The target is a DinB family protein from Flavobacteriaceae.

Target sequence: MLIQSLRNNLSENINLLHQLTNEEITLSFPELGNATIGEHMRHSIELLGSLLDNYENGLINYDKRKRDIMLQTDKTEAIKILEKYCFELDKPNKQLSLVHNCFSDTEMLETNYFRELIYNLEHCIHHQALIKVALHSLPHIRISDSFGIAPSTLEYRKQCAQ

Starting minibinder: SEDEIAALYADALVFLLRSDRGFRAALRELFGGDEERVSAFLADPARLRSLARRALKHAKSGDPDEMERQFRREFFRAALQ

All structures and outcomes here were computed, and none was measured in a lab.

## Variant 1: positions 65 and 68

Mutating aspartate 65 to asparagine and glutamate 68 to glutamine, in binder helix 5, was predicted to weaken binding. Asp65 had formed salt bridges with target Arg42, Arg65 and Arg67, while Glu68 hydrogen-bonded to target His43 and His127. With both charges removed, the binder could not be placed reliably. This basic patch probably favors acids, though the mutations were not separated.

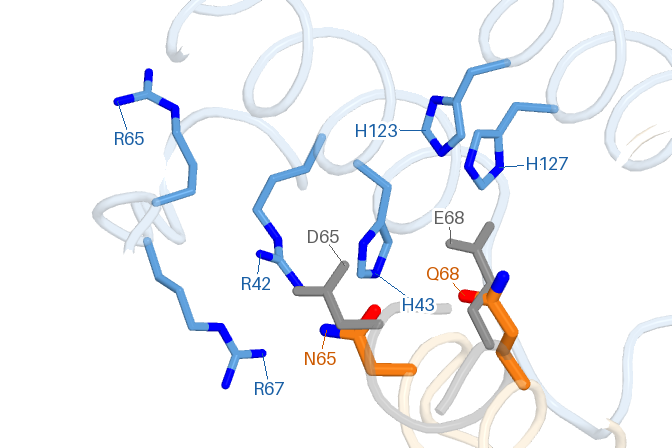
Aspartate 65 to asparagine and glutamate 68 to glutamine near target Arg42, His43, Arg65, Arg67 and His127, with old side chains gray, new ones orange and target residues blue. Each close-up shows one of several predicted models, with close polar atoms joined by dashes; the text counts only contacts that most of the models share.

## Variant 2: position 5

With isoleucine 5 changed to arginine in helix 1, the binder was predicted to bind worse. Ile5 had rested against target Glu31, a seemingly good partner for arginine, yet no dependable complex emerged. The contacts did not explain why.

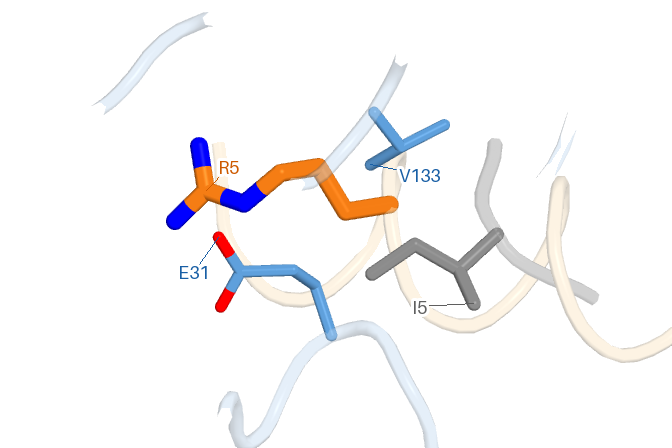
Isoleucine 5 to arginine, with target Glu31 and Val133.

## Variant 3: positions 56 and 65

Leucine 56 to alanine in helix 4, together with aspartate 65 to lysine, weakened predicted binding. The binding mode became uncertain. Lysine plausibly repelled the target arginines that Asp65 had paired with. Leu56 had no consistent target contact, but shrinking it could have disturbed the binder's fold.

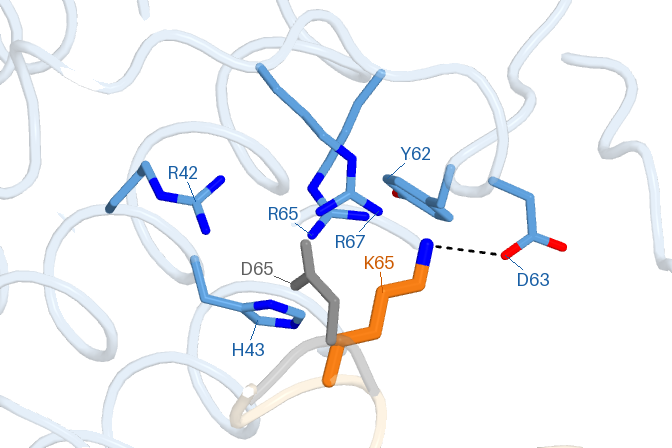
Aspartate 65 to lysine, with target Arg42, His43, Arg65 and Arg67.

## Variant 4: position 64

Proline 64 to isoleucine was predicted to bind worse. Pro64, at the start of helix 5, had nestled against target Glu39, His40 and His43, and the mutant had no reliable placement. Proline's compact, rigid ring may suit both the helix start and this surface better than a branched side chain.

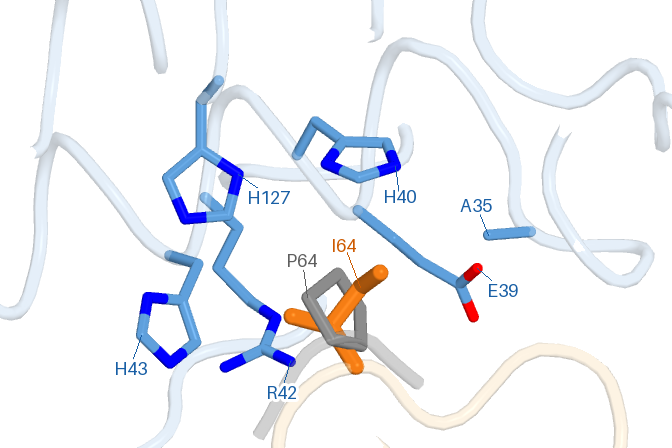
Proline 64 to isoleucine, with target Glu39, His40 and His43.

## Variant 5: position 21

Arginine 21 to methionine, in helix 2, was predicted to strengthen binding. Arg21 had hydrogen-bonded to target Thr111 and the Glu110 backbone, but lay against the like-charged target Arg115. Methionine kept the Arg115 contact and gave up the hydrogen bonds, so relieving repulsion apparently mattered more. This variant became the current lead.

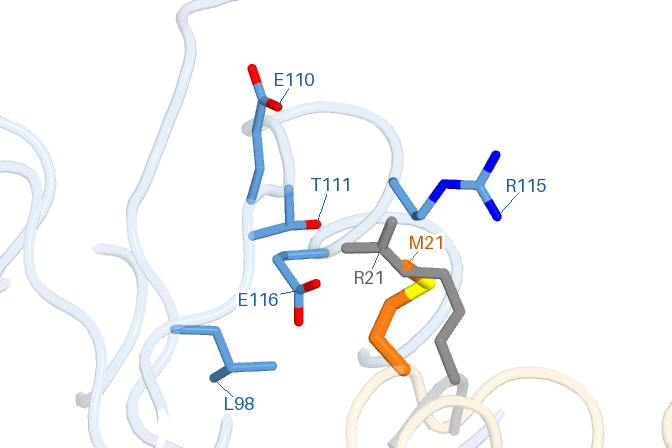
Arginine 21 to methionine, with target Glu110, Thr111 and Arg115.

## Variant 6: positions 22 and 26

Adding glycine 22 to arginine and alanine 26 to threonine, both in helix 2, gave a binder predicted to bind far better. Gly22 had offered only a backbone hydrogen bond to target His100. Arg22 lay along target Tyr62, Leu98 and His100 and formed a salt bridge with target Asp63. Thr26 hydrogen-bonded to His100, which alanine had only grazed.

The larger side chains probably filled underused space, outweighing a lost salt bridge between binder Asp63 and target Arg42. Both were carried forward, with their separate contributions unknown.

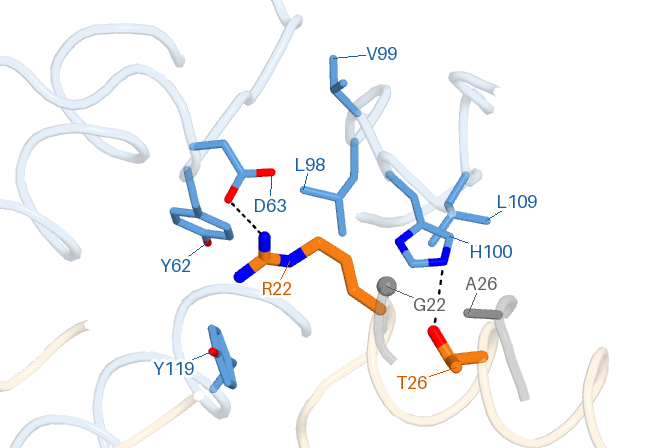
Glycine 22 to arginine and alanine 26 to threonine, with target Tyr62, Asp63, Leu98 and His100.

## Variant 7: positions 8 and 29

Predicted binding strengthened with leucine 8 to glutamate in helix 1 and glutamate 29 to histidine in helix 2. Leu8 had leaned on target Arg157, whereas Glu8 formed salt bridges with Arg157 and Lys132 and touched Ile149. Glu29 had sat against target Phe103, near the like-charged Glu107. His29 instead hydrogen-bonded to Glu107 and contacted Cys102. Either improvement in charge matching could explain the gain, and both joined the current lead.

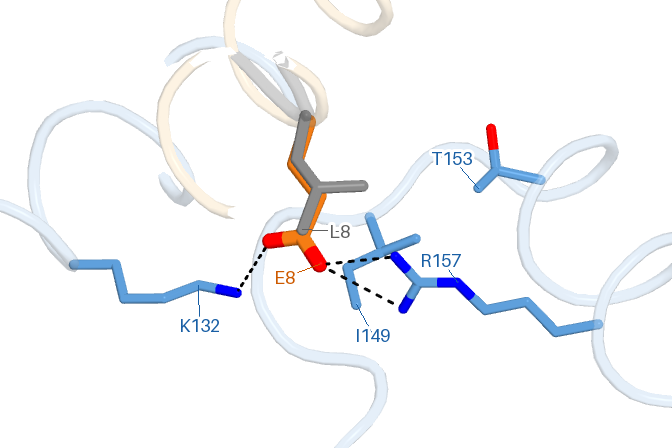
Leucine 8 to glutamate, with target Lys132, Ile149 and Arg157.

## Variant 8: positions 25 and 76

Alanine 25 to leucine in helix 2, plus phenylalanine 76 to lysine in helix 5, left predicted binding about the same. Leu25 kept alanine's contacts with target His100 and Leu109 and added a backbone hydrogen bond to His100. Lys76 reached target Phe103, where Phe76 had no lasting contact in the current lead. However, the binder shifted and Glu8 lost its salt bridges, so gains and losses may have cancelled. Neither mutation was kept.

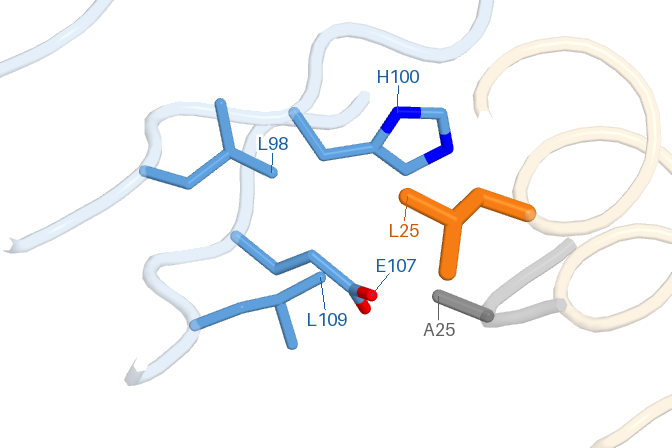
Alanine 25 to leucine, with target His100 and Leu109.

## Variant 9: positions 15 and 61

Phenylalanine 15 to tryptophan in helix 1 and serine 61 to threonine in a loop were predicted to bind much like the current lead. Trp15 covered the same target residues, Ala150 and Ser152, and Thr61 skimmed target Leu32 and Gly33 as serine had. These conservative swaps found no new partners and were dropped.

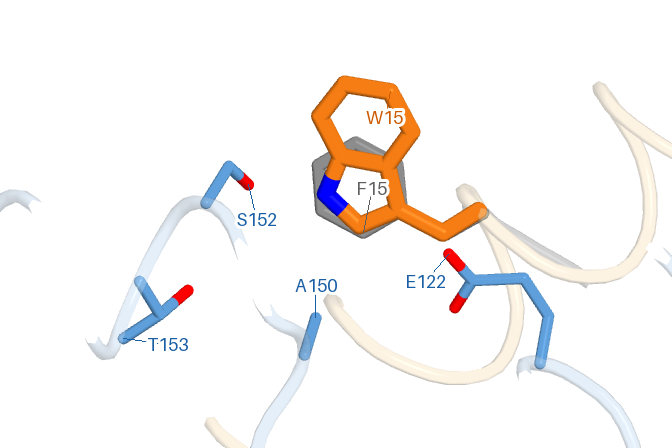
Phenylalanine 15 to tryptophan, with target Glu122, Ala150 and Ser152.

## Variant 10: position 15

On its own, phenylalanine 15 to tryptophan made little difference to predicted binding. The larger ring reached target Glu122 as well as Ala150 and Ser152, and binder Asp11 gained a hydrogen bond to target Thr153. The site seemed to accept extra bulk without rewarding it, and Phe15 stayed.

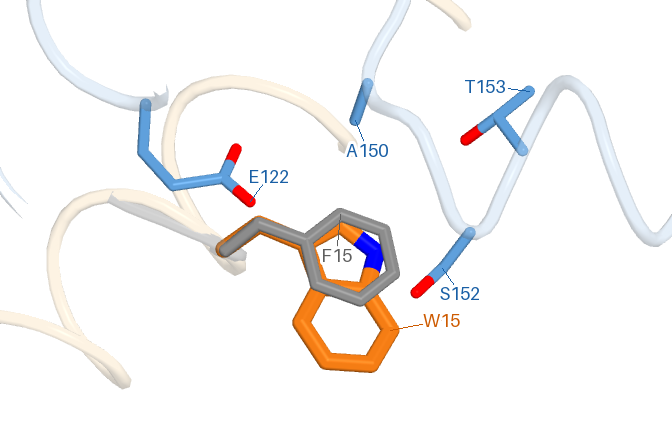
Phenylalanine 15 to tryptophan, with target Glu122, Ala150, Ser152 and Thr153.

## Variant 11: positions 8 and 21

Reverting glutamate 8 to leucine while mutating methionine 21 to proline was predicted to weaken binding. Leu8 no longer held onto the target, forfeiting the salt bridges to Lys132 and Arg157. Pro21 touched target Leu98 and Tyr119 besides Arg115, but binder Phe15 left Ala150 and Ser152. Lost charge pairing or a backbone change from proline could have been responsible, and both mutations were discarded.

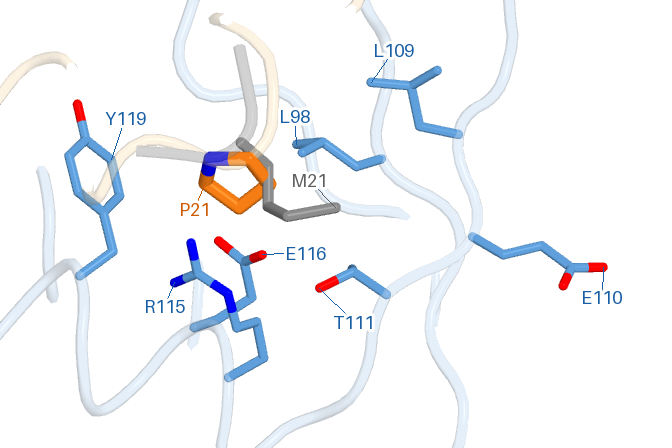
Methionine 21 to proline, with target Leu98, Arg115 and Tyr119.

## Variant 12: position 5

Isoleucine 5 to arginine, now made on the current lead, left predicted binding essentially unchanged and was not kept. Either side chain rested against target His136. The same mutation had hurt the starting design, where Ile5 contacted Glu31, so its effect apparently depended on the surrounding interface.

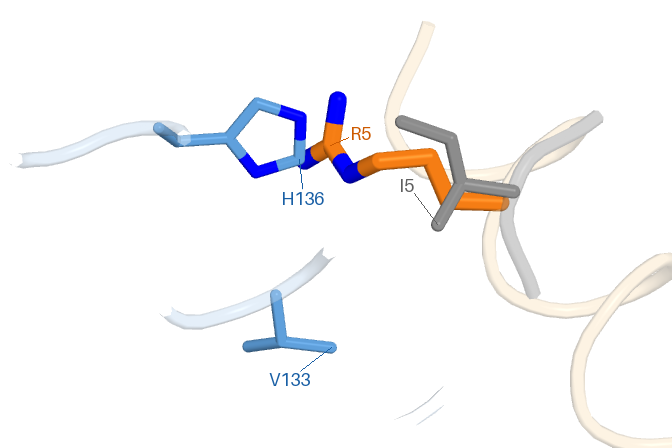
Isoleucine 5 to arginine, with target Val133 and His136.

## Variant 13: position 62

Glycine 62 to tyrosine, in the loop before helix 5, was predicted to bind far worse. Gly62 had made a backbone-to-backbone hydrogen bond with target Gly33, which tyrosine only brushed. Binder Asp63 also lost its salt bridge to target Arg67, and binder His29 its hydrogen bond to Glu107. The close approach of these loops probably relied on glycine's small size and backbone freedom.

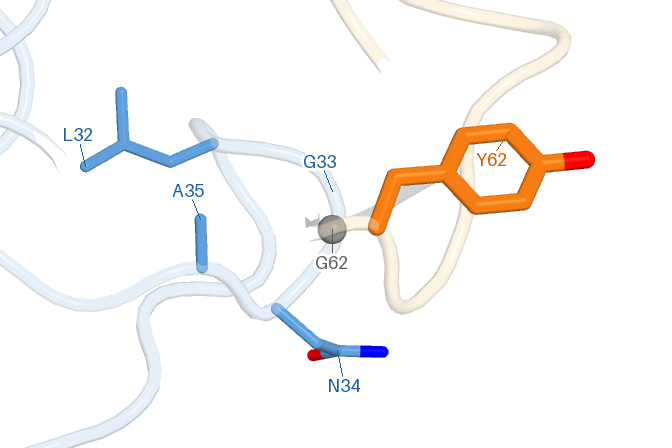
Glycine 62 to tyrosine, with target Leu32, Gly33, Asn34 and Ala35.

## Variant 14: positions 15 and 19

Combining phenylalanine 15 to tryptophan with serine 19 to glutamate, both in helix 1, weakened predicted binding. Trp15 added a contact with target Glu122 and a hydrogen bond to Ser152. Glu19 kept serine's contact with target Tyr119, reached Ile118 and formed a salt bridge with Arg115, while binder Ala25 lost touch with target His100.

Since tryptophan alone was neutral, Glu19 was the likely cause, at least in this pairing. The contacts did not make clear why, though burying a charge can cost more than a salt bridge repays. The current lead stayed.

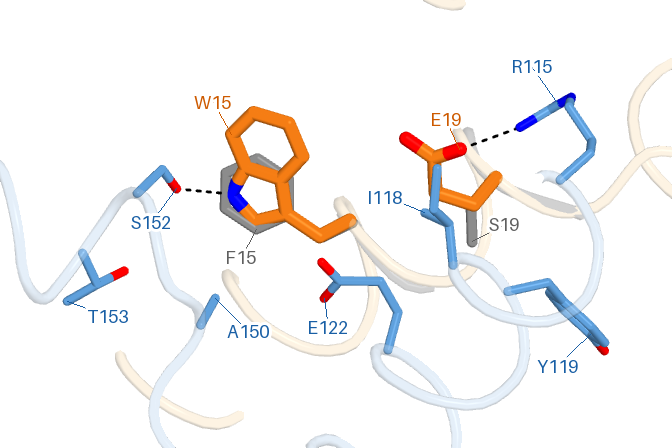
Phenylalanine 15 to tryptophan and serine 19 to glutamate, with target Arg115, Ile118, Tyr119, Glu122 and Ser152.

## Variant 15: positions 6 and 67

Alanine 6 to arginine in helix 1 and methionine 67 to leucine in helix 5 were predicted to bind about as well as the current lead. Position 6 did not engage the target with either residue. Met67 had lain against target Leu130, while the shorter leucine only grazed Leu130 and His40. That looser fit seemed tolerable, but neither mutation was kept.

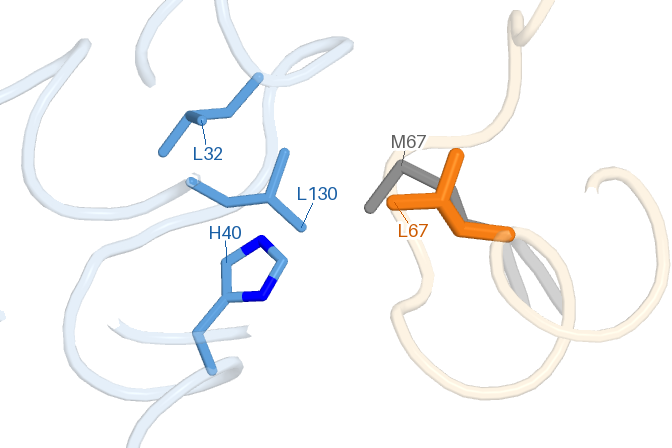
Methionine 67 to leucine, with target Leu32, His40 and Leu130.

## The final design

Variant 7 was the best overall, carrying Glu8, Met21, Arg22, Thr26 and His29. It was predicted to bind far better than the starting design, with a confidently modelled interface.

Final sequence: SEDEIAAEYADALVFLLRSDMRFRATLRHLFGGDEERVSAFLADPARLRSLARRALKHAKSGDPDEMERQFRREFFRAALQ

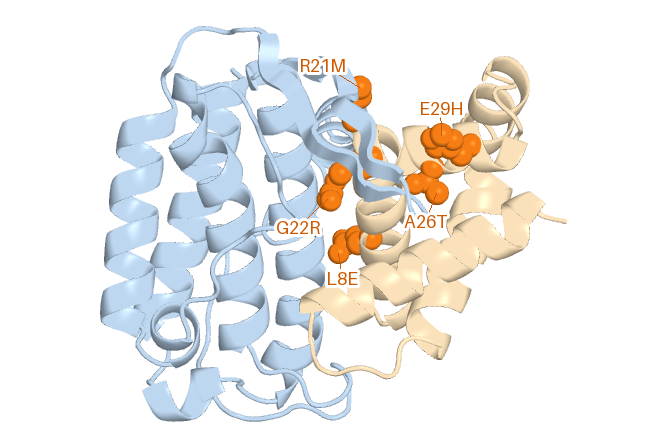
The whole final complex, with the target pale blue, the binder pale orange and side chains that differ from the start as orange spheres.

## What the target wants

The predictions favored a binder loop and helix 5 with glycine at 62 against target Gly33, proline at 64, and acids at 63, 65 and 68 facing the target's arginines and histidines.

On helix 2, they favored an uncharged methionine at 21 beside target Arg115, and arginine at 22 reaching target Asp63 together with threonine at 26 bonding to His100. Histidine at 29, near target Glu107, helped as a pair with glutamate at 8, which met target Lys132 and Arg157. Binder Tyr9, Leu16 and Phe71 supplied bulky hydrophobic contacts around target His126 but were never varied, and either phenylalanine or tryptophan served at 15.

The predictions argued against bulk at 62, isoleucine at 64, removing the acids at 65 and 68 together, and probably glutamate at 19. They generally favored avoiding like charges across the interface, and extra contacts alone did not reliably improve predicted binding.